A tryptophan on one helix is the most distinctive residue of this site, on a winged helix-turn-helix domain-containing protein from Pseudomonadota. The starting design is an 82-residue minibinder. All structures and outcomes described here are model predictions, with no experimental confirmation.

Target sequence: MRKVTIKAESLRAAGERFKRTWKTGQAEGEFITFENGDLMLQTLTRKRWELINTLMNRGAMGVRELARSVNRDPKNVHTDIAALKEIGLVTDIEGRVTVPYDEIDYIVARPKRTAVNA

Starting binder sequence: QNFKNLPLYEGGGSLNELKEKFPKKPVSKIKKLVDKIFDKLDKKDDDELMIKAAYIVIRILKKNKIEDKDFEELKEIIKELN

Co-folded model of the target and the binder:
């Protein structure tokens, strides 16, 4: 089983994790990090999540087949897939695209200023 | 800039992955450079240079090849840190 954690994270926090795992040799997981939550939402849109879910549920397929599956213009699906490949959520293997993770933890957290439970 | 979408760390810690994929001598050279960068960063905070060093290592692992430019870029980070 392979899991990726998607979250917003400061450069300091990401760098400290790299330094810590470099020093210990102990993996702490796989991460795709964004500078802030707005960038996460701007990058991982509803339509792009639909592509991710389709690939995770049905397995690897060509972009044209994927576009038919979600009833979208292949050009627009190709653009969305290129963006997902850039950040590492999708890989291309011999003309087929797939999500290489079994589980995605998507974390959006309130800025830490008050820890009040209502 | 290039750090807006940080690279994914795969498998174990990056040093252990380098040791698994590459001969001992090139890995030892990378390790010495990265260790030196971390030593300098303990004295002079620079989150962007720390991430640059991480990015170079992750790039090596993704392309499965260590090239002369990888060493050059790590050495340049050391020069920027004094």
């Amino acid at each position: 089983m392979r899991k990726v954690t998607i979250k917003a994270e400061s450069l300091r926090a990401a760098g400290e994790r790299f330094k810590r795992t470099w020093k210990t040799g102990q993996a702490e997981g796989e991460f795709i990090t964004f500078e802030n939550g707005d960038l996460m939402l701007q990058t991982l849109t509803r339509k792009r999540w639909e592509l991710i879910n389709t690939l995770m549920n049905r397995g690897a397929m060509g972009v044209r087949e994927l576009a038919r599956s979600v009833n979208r213009d292949p050009k627009n699906v190709h653009t969305d897939i290129a963006a997902l490949k850039e950040i590492g959520l999708v890989t291309d293997i011999e003309g087929r695209v797939t999500v290489p993770y079994d589980e995605i933890d998507y974390i959006v957290a309130r800025p830490k200023r008050t820890a009040v439970n209502a | 800039q290039n750090f807006k979408n940080l690279p994914l760390y795969e498998g174990g810690g990056s040093l252990n992955e380098l040791k698994e994929k590459f001969p001992k001598k090139p890995v030892s050279k990378i390790k010495k450079l990265v260790d030196k960068i971390f030593d300098k960063l303990d004295k002079k905070d620079d989150d962007e240079l720390m991430i640059k060093a991480a990015y170079i290592v992750i790039r090596i692992l993704k392309k499965n090849k260590i090239e002369d430019k990888d060493f050059e870029e790590l050495k340049e980070i050391i020069k920027e840190l004094n």

The tryptophan, target W22, is contacted by all three binder helices. Nearby, target F18 meets binder F38, A54 and V57, while target R12 and K19 form salt bridges with binder aspartates. A short binder strand lies along target residues E30 to T33. Every substitution is in the binder, and each variant is made from and compared with the reference, the best design up to that point.

## Variant 1: L8F

L8F is predicted to be neutral. In the binder strand, L8 lies against target F31 and I32; the phenylalanine instead meets target A14 and forms a backbone hydrogen bond with T33. Neighboring binder residues gain hydrogen bonds, but binder F3 leaves target L11. The starting design remains the reference.

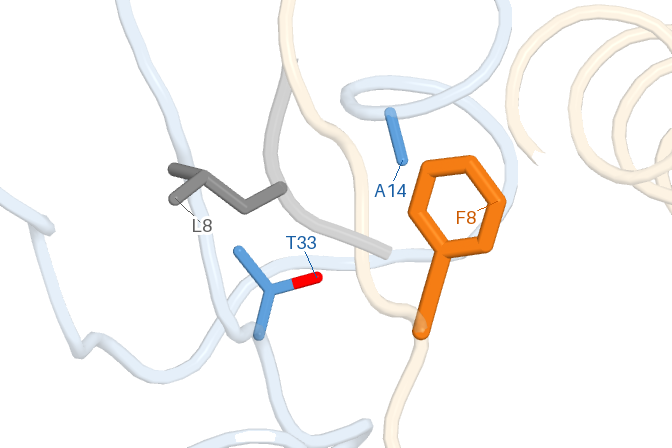
L8F near target A14 and T33, with the old side chain in gray, the new one in orange and target residues in blue, as in the other close-ups. In every panel, a dashed line is a polar contact in that particular model; the text goes by what most predictions agree on, which may be fewer bonds.

## Variant 2: E10N

Expected affinity is essentially unchanged by E10N, which is not retained. Binder E10, also in the strand, forms a salt bridge with target R2 but sits near the like charge of target E30. Asparagine only grazes the target, so the lost attraction and the relieved repulsion may offset each other.

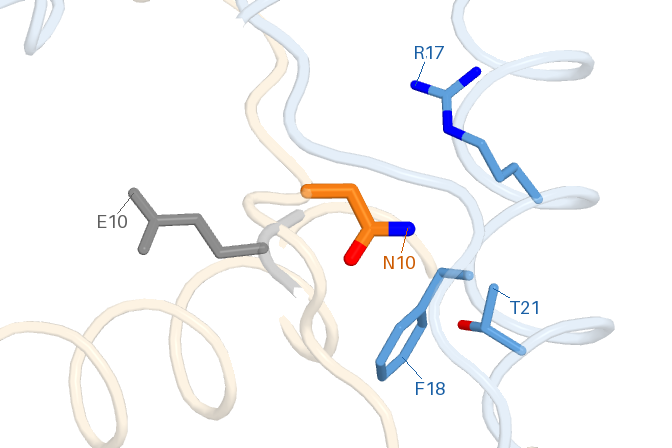
E10N with target R17, F18 and T21.

## Variant 3: K31F and A54R

Together, K31F and A54R are computed to be strongly unfavorable. Binder position 31, in the second helix, still touches target W22, and position 54, in the third, still touches target F18. A long, charged arginine may fit poorly where alanine meets that ring, but the contacts neither explain the decline nor separate the substitutions.

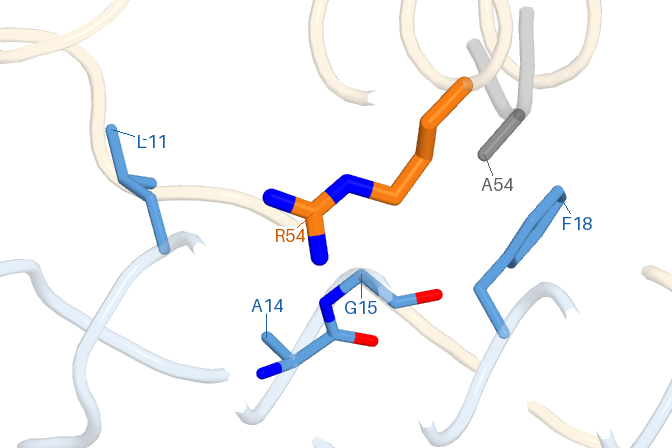
A54R with target L11, A14, G15 and F18.

## Variant 4: Y9K and G12S

The variant carrying Y9K and G12S is much less likely to bind, by the model. Strand residue Y9 and loop residue G12 have only marginal target contacts, and their replacements add nothing firm. The binder repositions, losing the hydrogen bond from its N16 to the backbone of target G25 and bringing its D42 near the like charge of target E16. Either original residue may help shape the strand and loop.

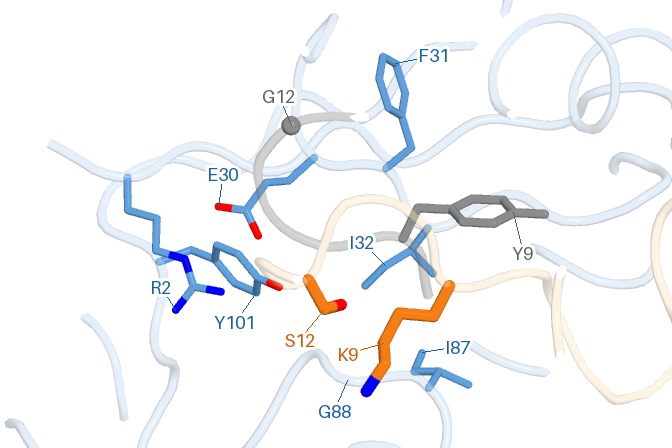
Y9K and G12S with target residues including E30, F31, I32 and I87.

## Variant 5: F38M

F38M has no appreciable effect on predicted affinity, and the reference stands. From the second binder helix, methionine covers target F18, K19 and W22 just as phenylalanine does, suggesting that a large nonpolar side chain suffices without a ring. Binder M50 gains contact with target F18, while binder D42 loses its salt bridge to target K19.

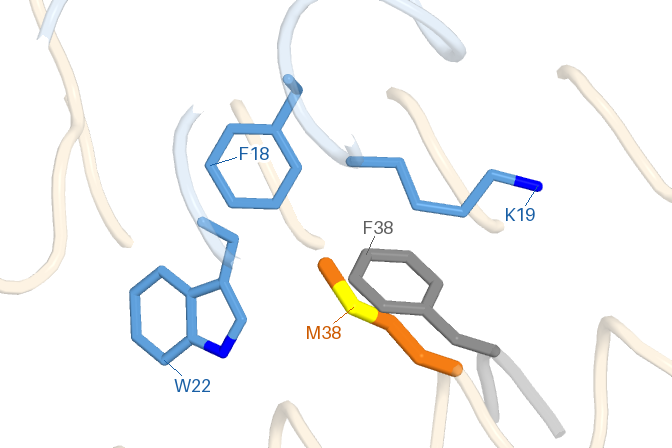
F38M with target F18, K19 and W22.

## Variant 6: E10R and D35Y

Combining E10R with D35Y is predicted to be severely deleterious. The model cannot place this binder reliably, so its new contacts are unknown. The substitutions remove the carboxylates that pair binder E10 with target R2 and hydrogen-bond binder D35 to target W22. Since E10N tolerates losing the former interaction, the cause may be the added positive charge, the change beside the tryptophan, or both.

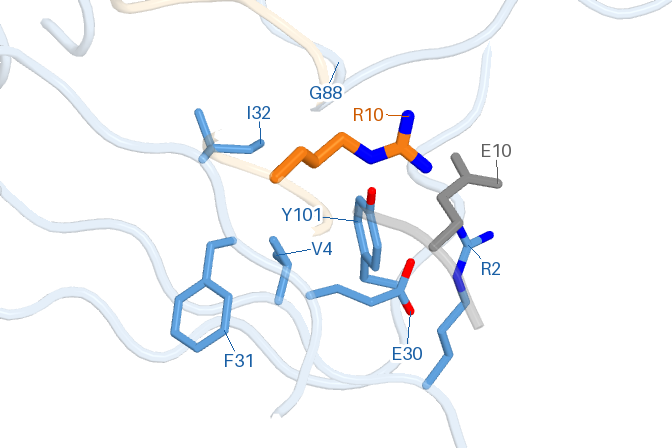
E10R, overlaid on the earlier design's pose, with target residues including R2, E30 and F31.

## Variant 7: G12V and V57W

G12V with V57W is expected to reduce affinity. Valine in the binder loop, like glycine, only brushes target A27. In the third helix, tryptophan keeps the contacts of V57 with target F18 and W22, but binder L18 loses touch with W22. The larger ring may crowd this cluster, or the loop may need glycine's flexibility.

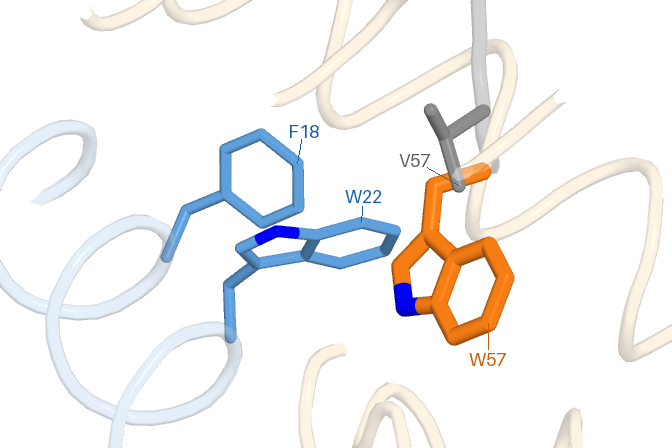
V57W with target F18 and W22.

## Variant 8: A54G and V57A

The pair A54G and V57A is computed to be unfavorable. Both shorten side chains facing target F18: glycine scarcely reaches it, and alanine retains only target W22. The binder settles differently, with its I51 and I58 meeting F18 and its F38 withdrawing from that ring. Lost nonpolar volume is a plausible cause, and glycine may also destabilize the helix.

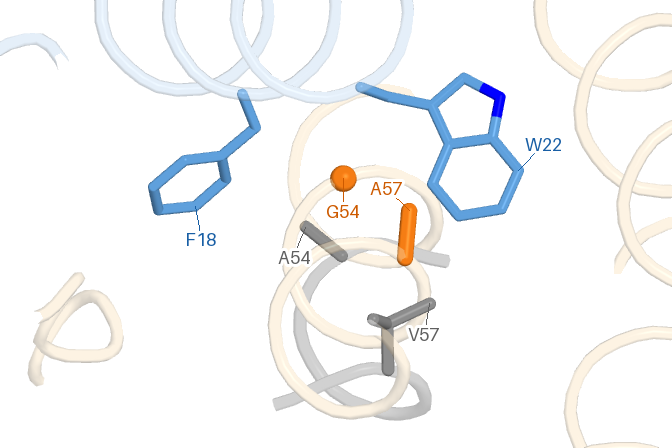
V57A and A54G with target F18 and W22.

## Variant 9: L15F

The model rates L15F about as likely to bind as the reference, and it is not kept. Leucine and phenylalanine both rest against target W22 from the first binder helix, with no other contacts changing. The added ring appears to offer nothing beyond what leucine supplies.

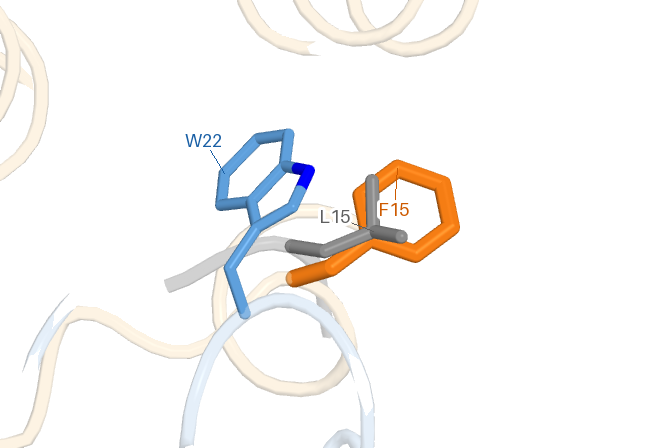
L15F with target W22.

## Variant 10: G13N and S14M

G13N together with S14M is expected to enhance affinity, and this variant becomes the reference. Whereas binder G13 only skims the target, N13 hydrogen-bonds to the backbone of target T21 and G25 and contacts A27. At the start of the first helix, S14 touches target W22, while M14 reaches target F18. Binder N16 gives up its bond to G25, and binder V57 its contact with F18. An amide suits exposed backbone and methionine suits an aromatic surface, so either or both could supply the gain.

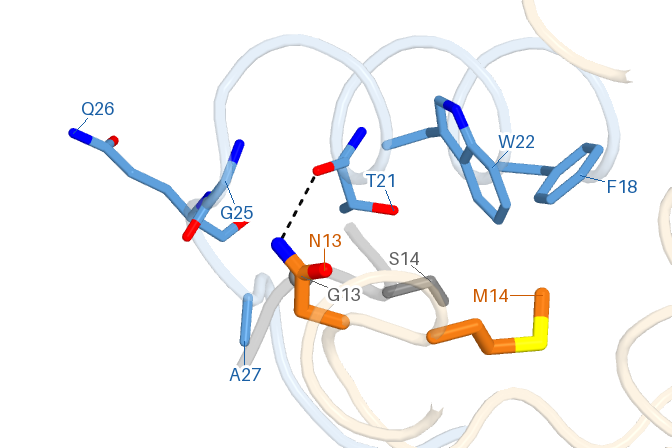
G13N and S14M with target F18, T21, W22, G25, Q26 and A27.

## Variant 11: V57S and K62N

Predicted affinity falls sharply with V57S and K62N. Binder position 57 trades a nonpolar contact with target W22 for a polar serine against target F18. Further along the third helix, K62 forms a salt bridge and a hydrogen bond to the backbone of target E86; the shorter, uncharged asparagine holds neither. Binder N13 also loses its bond to target T21. Either substitution could be costly.

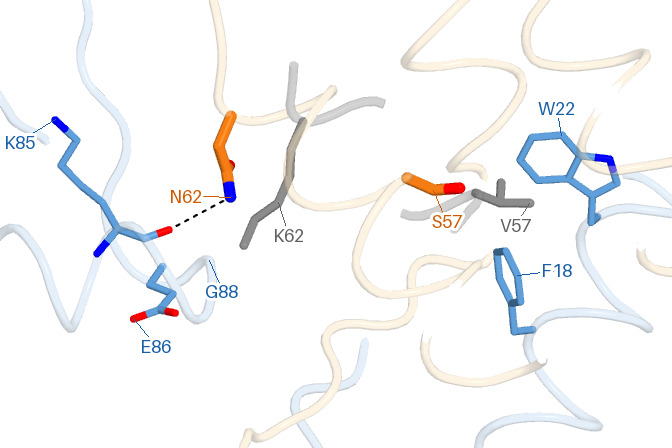
V57S and K62N with target residues including F18, W22 and E86.

## Variant 12: L8F

On the current reference, L8F is again predicted to be neutral and is not adopted. Binder L8 already makes the backbone hydrogen bond to target T33, which phenylalanine preserves while adding contact with target A14. Strand pairing may matter more here than extra bulk.

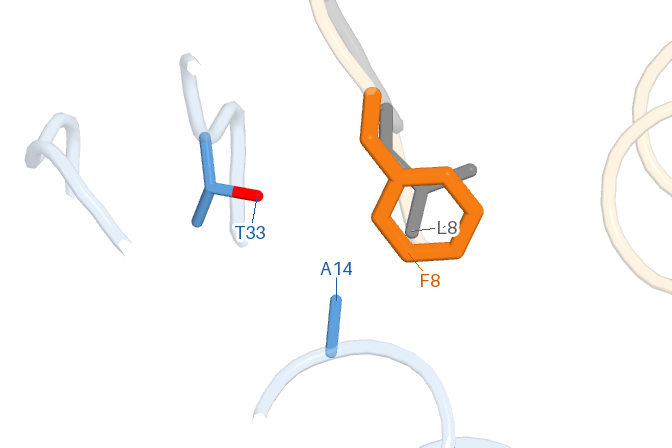
L8F with target A14 and T33.

## Variant 13: E10I

E10I is predicted to be beneficial and is carried forward. In the reference, binder E10 has a salt bridge to target R17 and a backbone hydrogen bond to F31. Isoleucine relinquishes both and lies against target I87. Binder P7 gains target I32, and binder L8 gains target E9 and L11, although binder N13 releases target G25. Because asparagine at position 10 was neutral, albeit on the earlier reference, the benefit probably comes from a nonpolar, strand-favoring side chain rather than from charge removal alone.

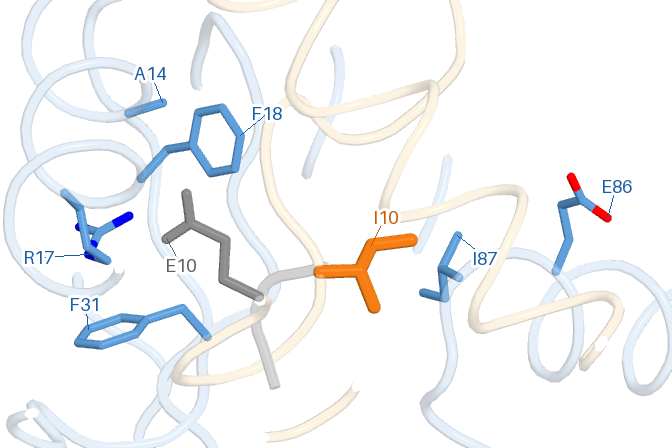
E10I with target residues including R17, F31 and I87.

## Variant 14: D42Y

D42Y is computed to be neither favorable nor unfavorable, so aspartate stays. Binder D42, in the second helix, forms a salt bridge with target K19, whereas tyrosine finds no lasting partner. As with F38M, losing this bridge seems to cost little, perhaps because water competes for the charges.

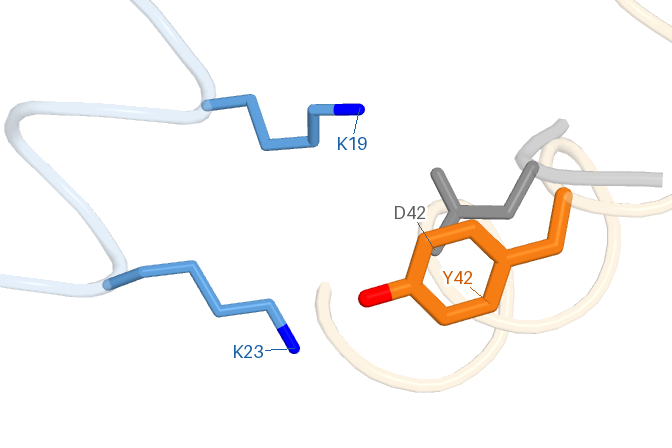
D42Y with target K19 and K23.

## Variant 15: D47R and V57Y

With D47R and V57Y, the binder is far less likely to bind, by the model. In the third helix, arginine keeps the contact of D47 with target L11 but loses the salt bridge to target R12, whose charge it now shares. Tyrosine still touches target F18 and W22, while binder L8 loses target E9, F34 and E35. Charge reversal and crowding at position 57 are both plausible causes.

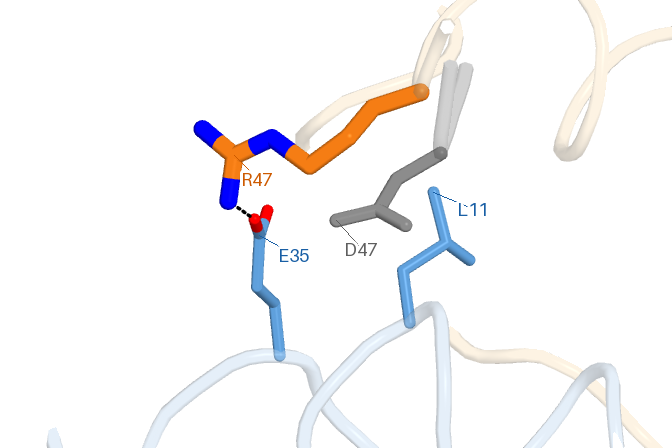
D47R with target L11 and E35.

## Variant 16: L8I

L8I leaves expected affinity about the same and is set aside. Isoleucine reproduces leucine's contacts with target E9, L11, A14, F34 and E35, along with the backbone hydrogen bond to T33. This strand position appears indifferent to the branching of its nonpolar side chain.

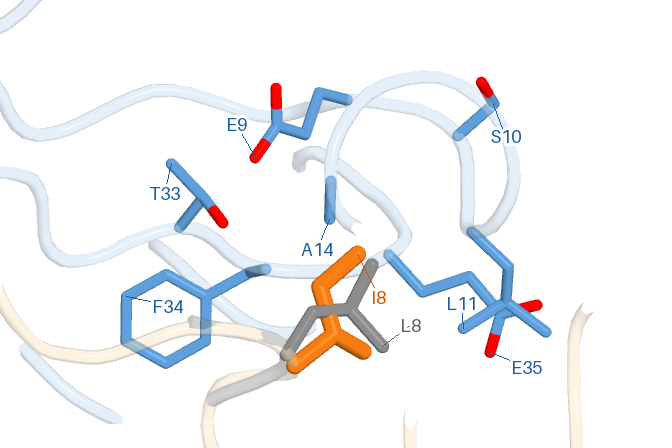
L8I with target residues including L11, A14, T33 and F34.

## Variant 17: L15M

L15M is predicted to be neutral, leaving the reference in place. Methionine meets target W22 as leucine does. Taken with L15F, this suggests that binder position 15 accepts nonpolar side chains of varied shape.

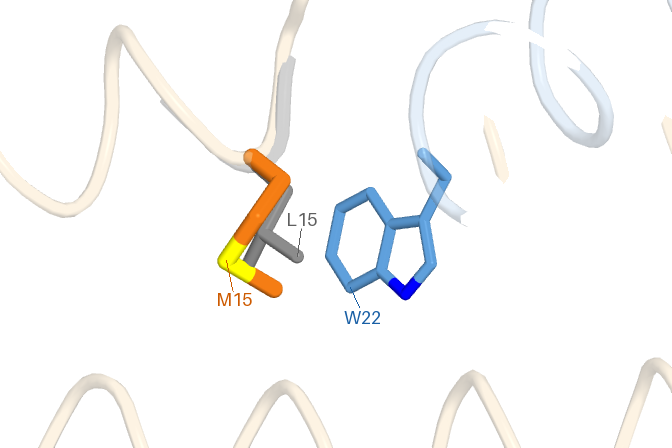
L15M with target W22.

## Variant 18: L8S and F38L

L8S combined with F38L is expected to reduce affinity greatly. Leucine at binder position 38 keeps the contacts with target F18, K19, W22 and K23. Serine loses the side-chain contacts of L8, and its backbone bonds to target F31 instead of T33. The binder is displaced, with its L6 now pairing with T33 and its P7 leaving target I32 and F34. This points toward the loss of a nonpolar anchor at position 8, although F38L is not tested alone.

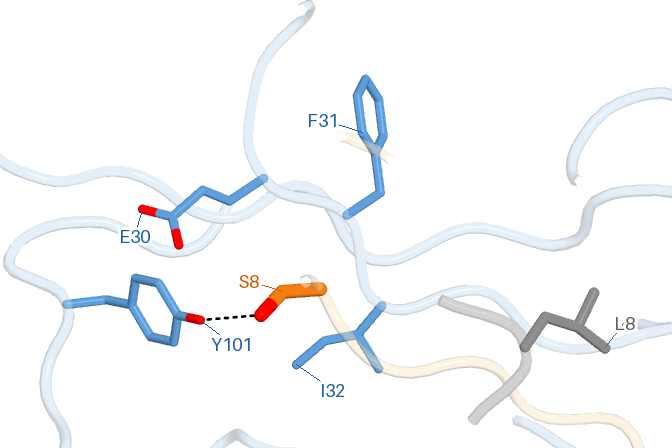
L8S with target E30, F31, I32 and Y101.

## Final design and site preferences

The best design is variant 13, which carries E10I, G13N and S14M. It is computed to be far more favorable than the starting design, and its interface is predicted with confidence.

Final binder sequence: QNFKNLPLYIGGNMLNELKEKFPKKPVSKIKKLVDKIFDKLDKKDDDELMIKAAYIVIRILKKNKIEDKDFEELKEIIKELN

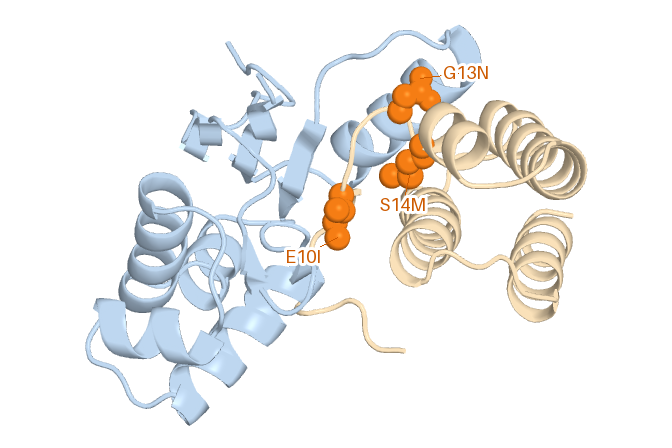
The final complex, with the target in pale blue, the binder in pale orange and side chains that differ from the start as orange spheres.

The predictions favor nonpolar cover for target F18 and W22, supplied by binder M14, L15, L18, V34, F38, M50, A54 and V57. Position 15 accepts leucine, phenylalanine or methionine, and position 38 phenylalanine or methionine. A54 and V57 are best preserved: every variant altering them fares worse in the model, though always with a second substitution.

Along the target strand, the predictions favor backbone pairing with F31 and T33, a sizable nonpolar residue at binder position 8, and isoleucine at position 10 against target I87. In the adjoining turn, they favor N13, bonded to the backbone of target T21, introduced together with M14.

Among polar contacts, binder D35 meets target W22, D45 and D47 meet target R12, and K62 meets target E86; the bridge from binder D42 to target K19 appears dispensable. On the evidence of paired substitutions, the predictions argue against replacing binder Y9, G12, D35 or K62, reversing the charge at position 10 or 47, placing serine at position 8, or putting arginine against target F18.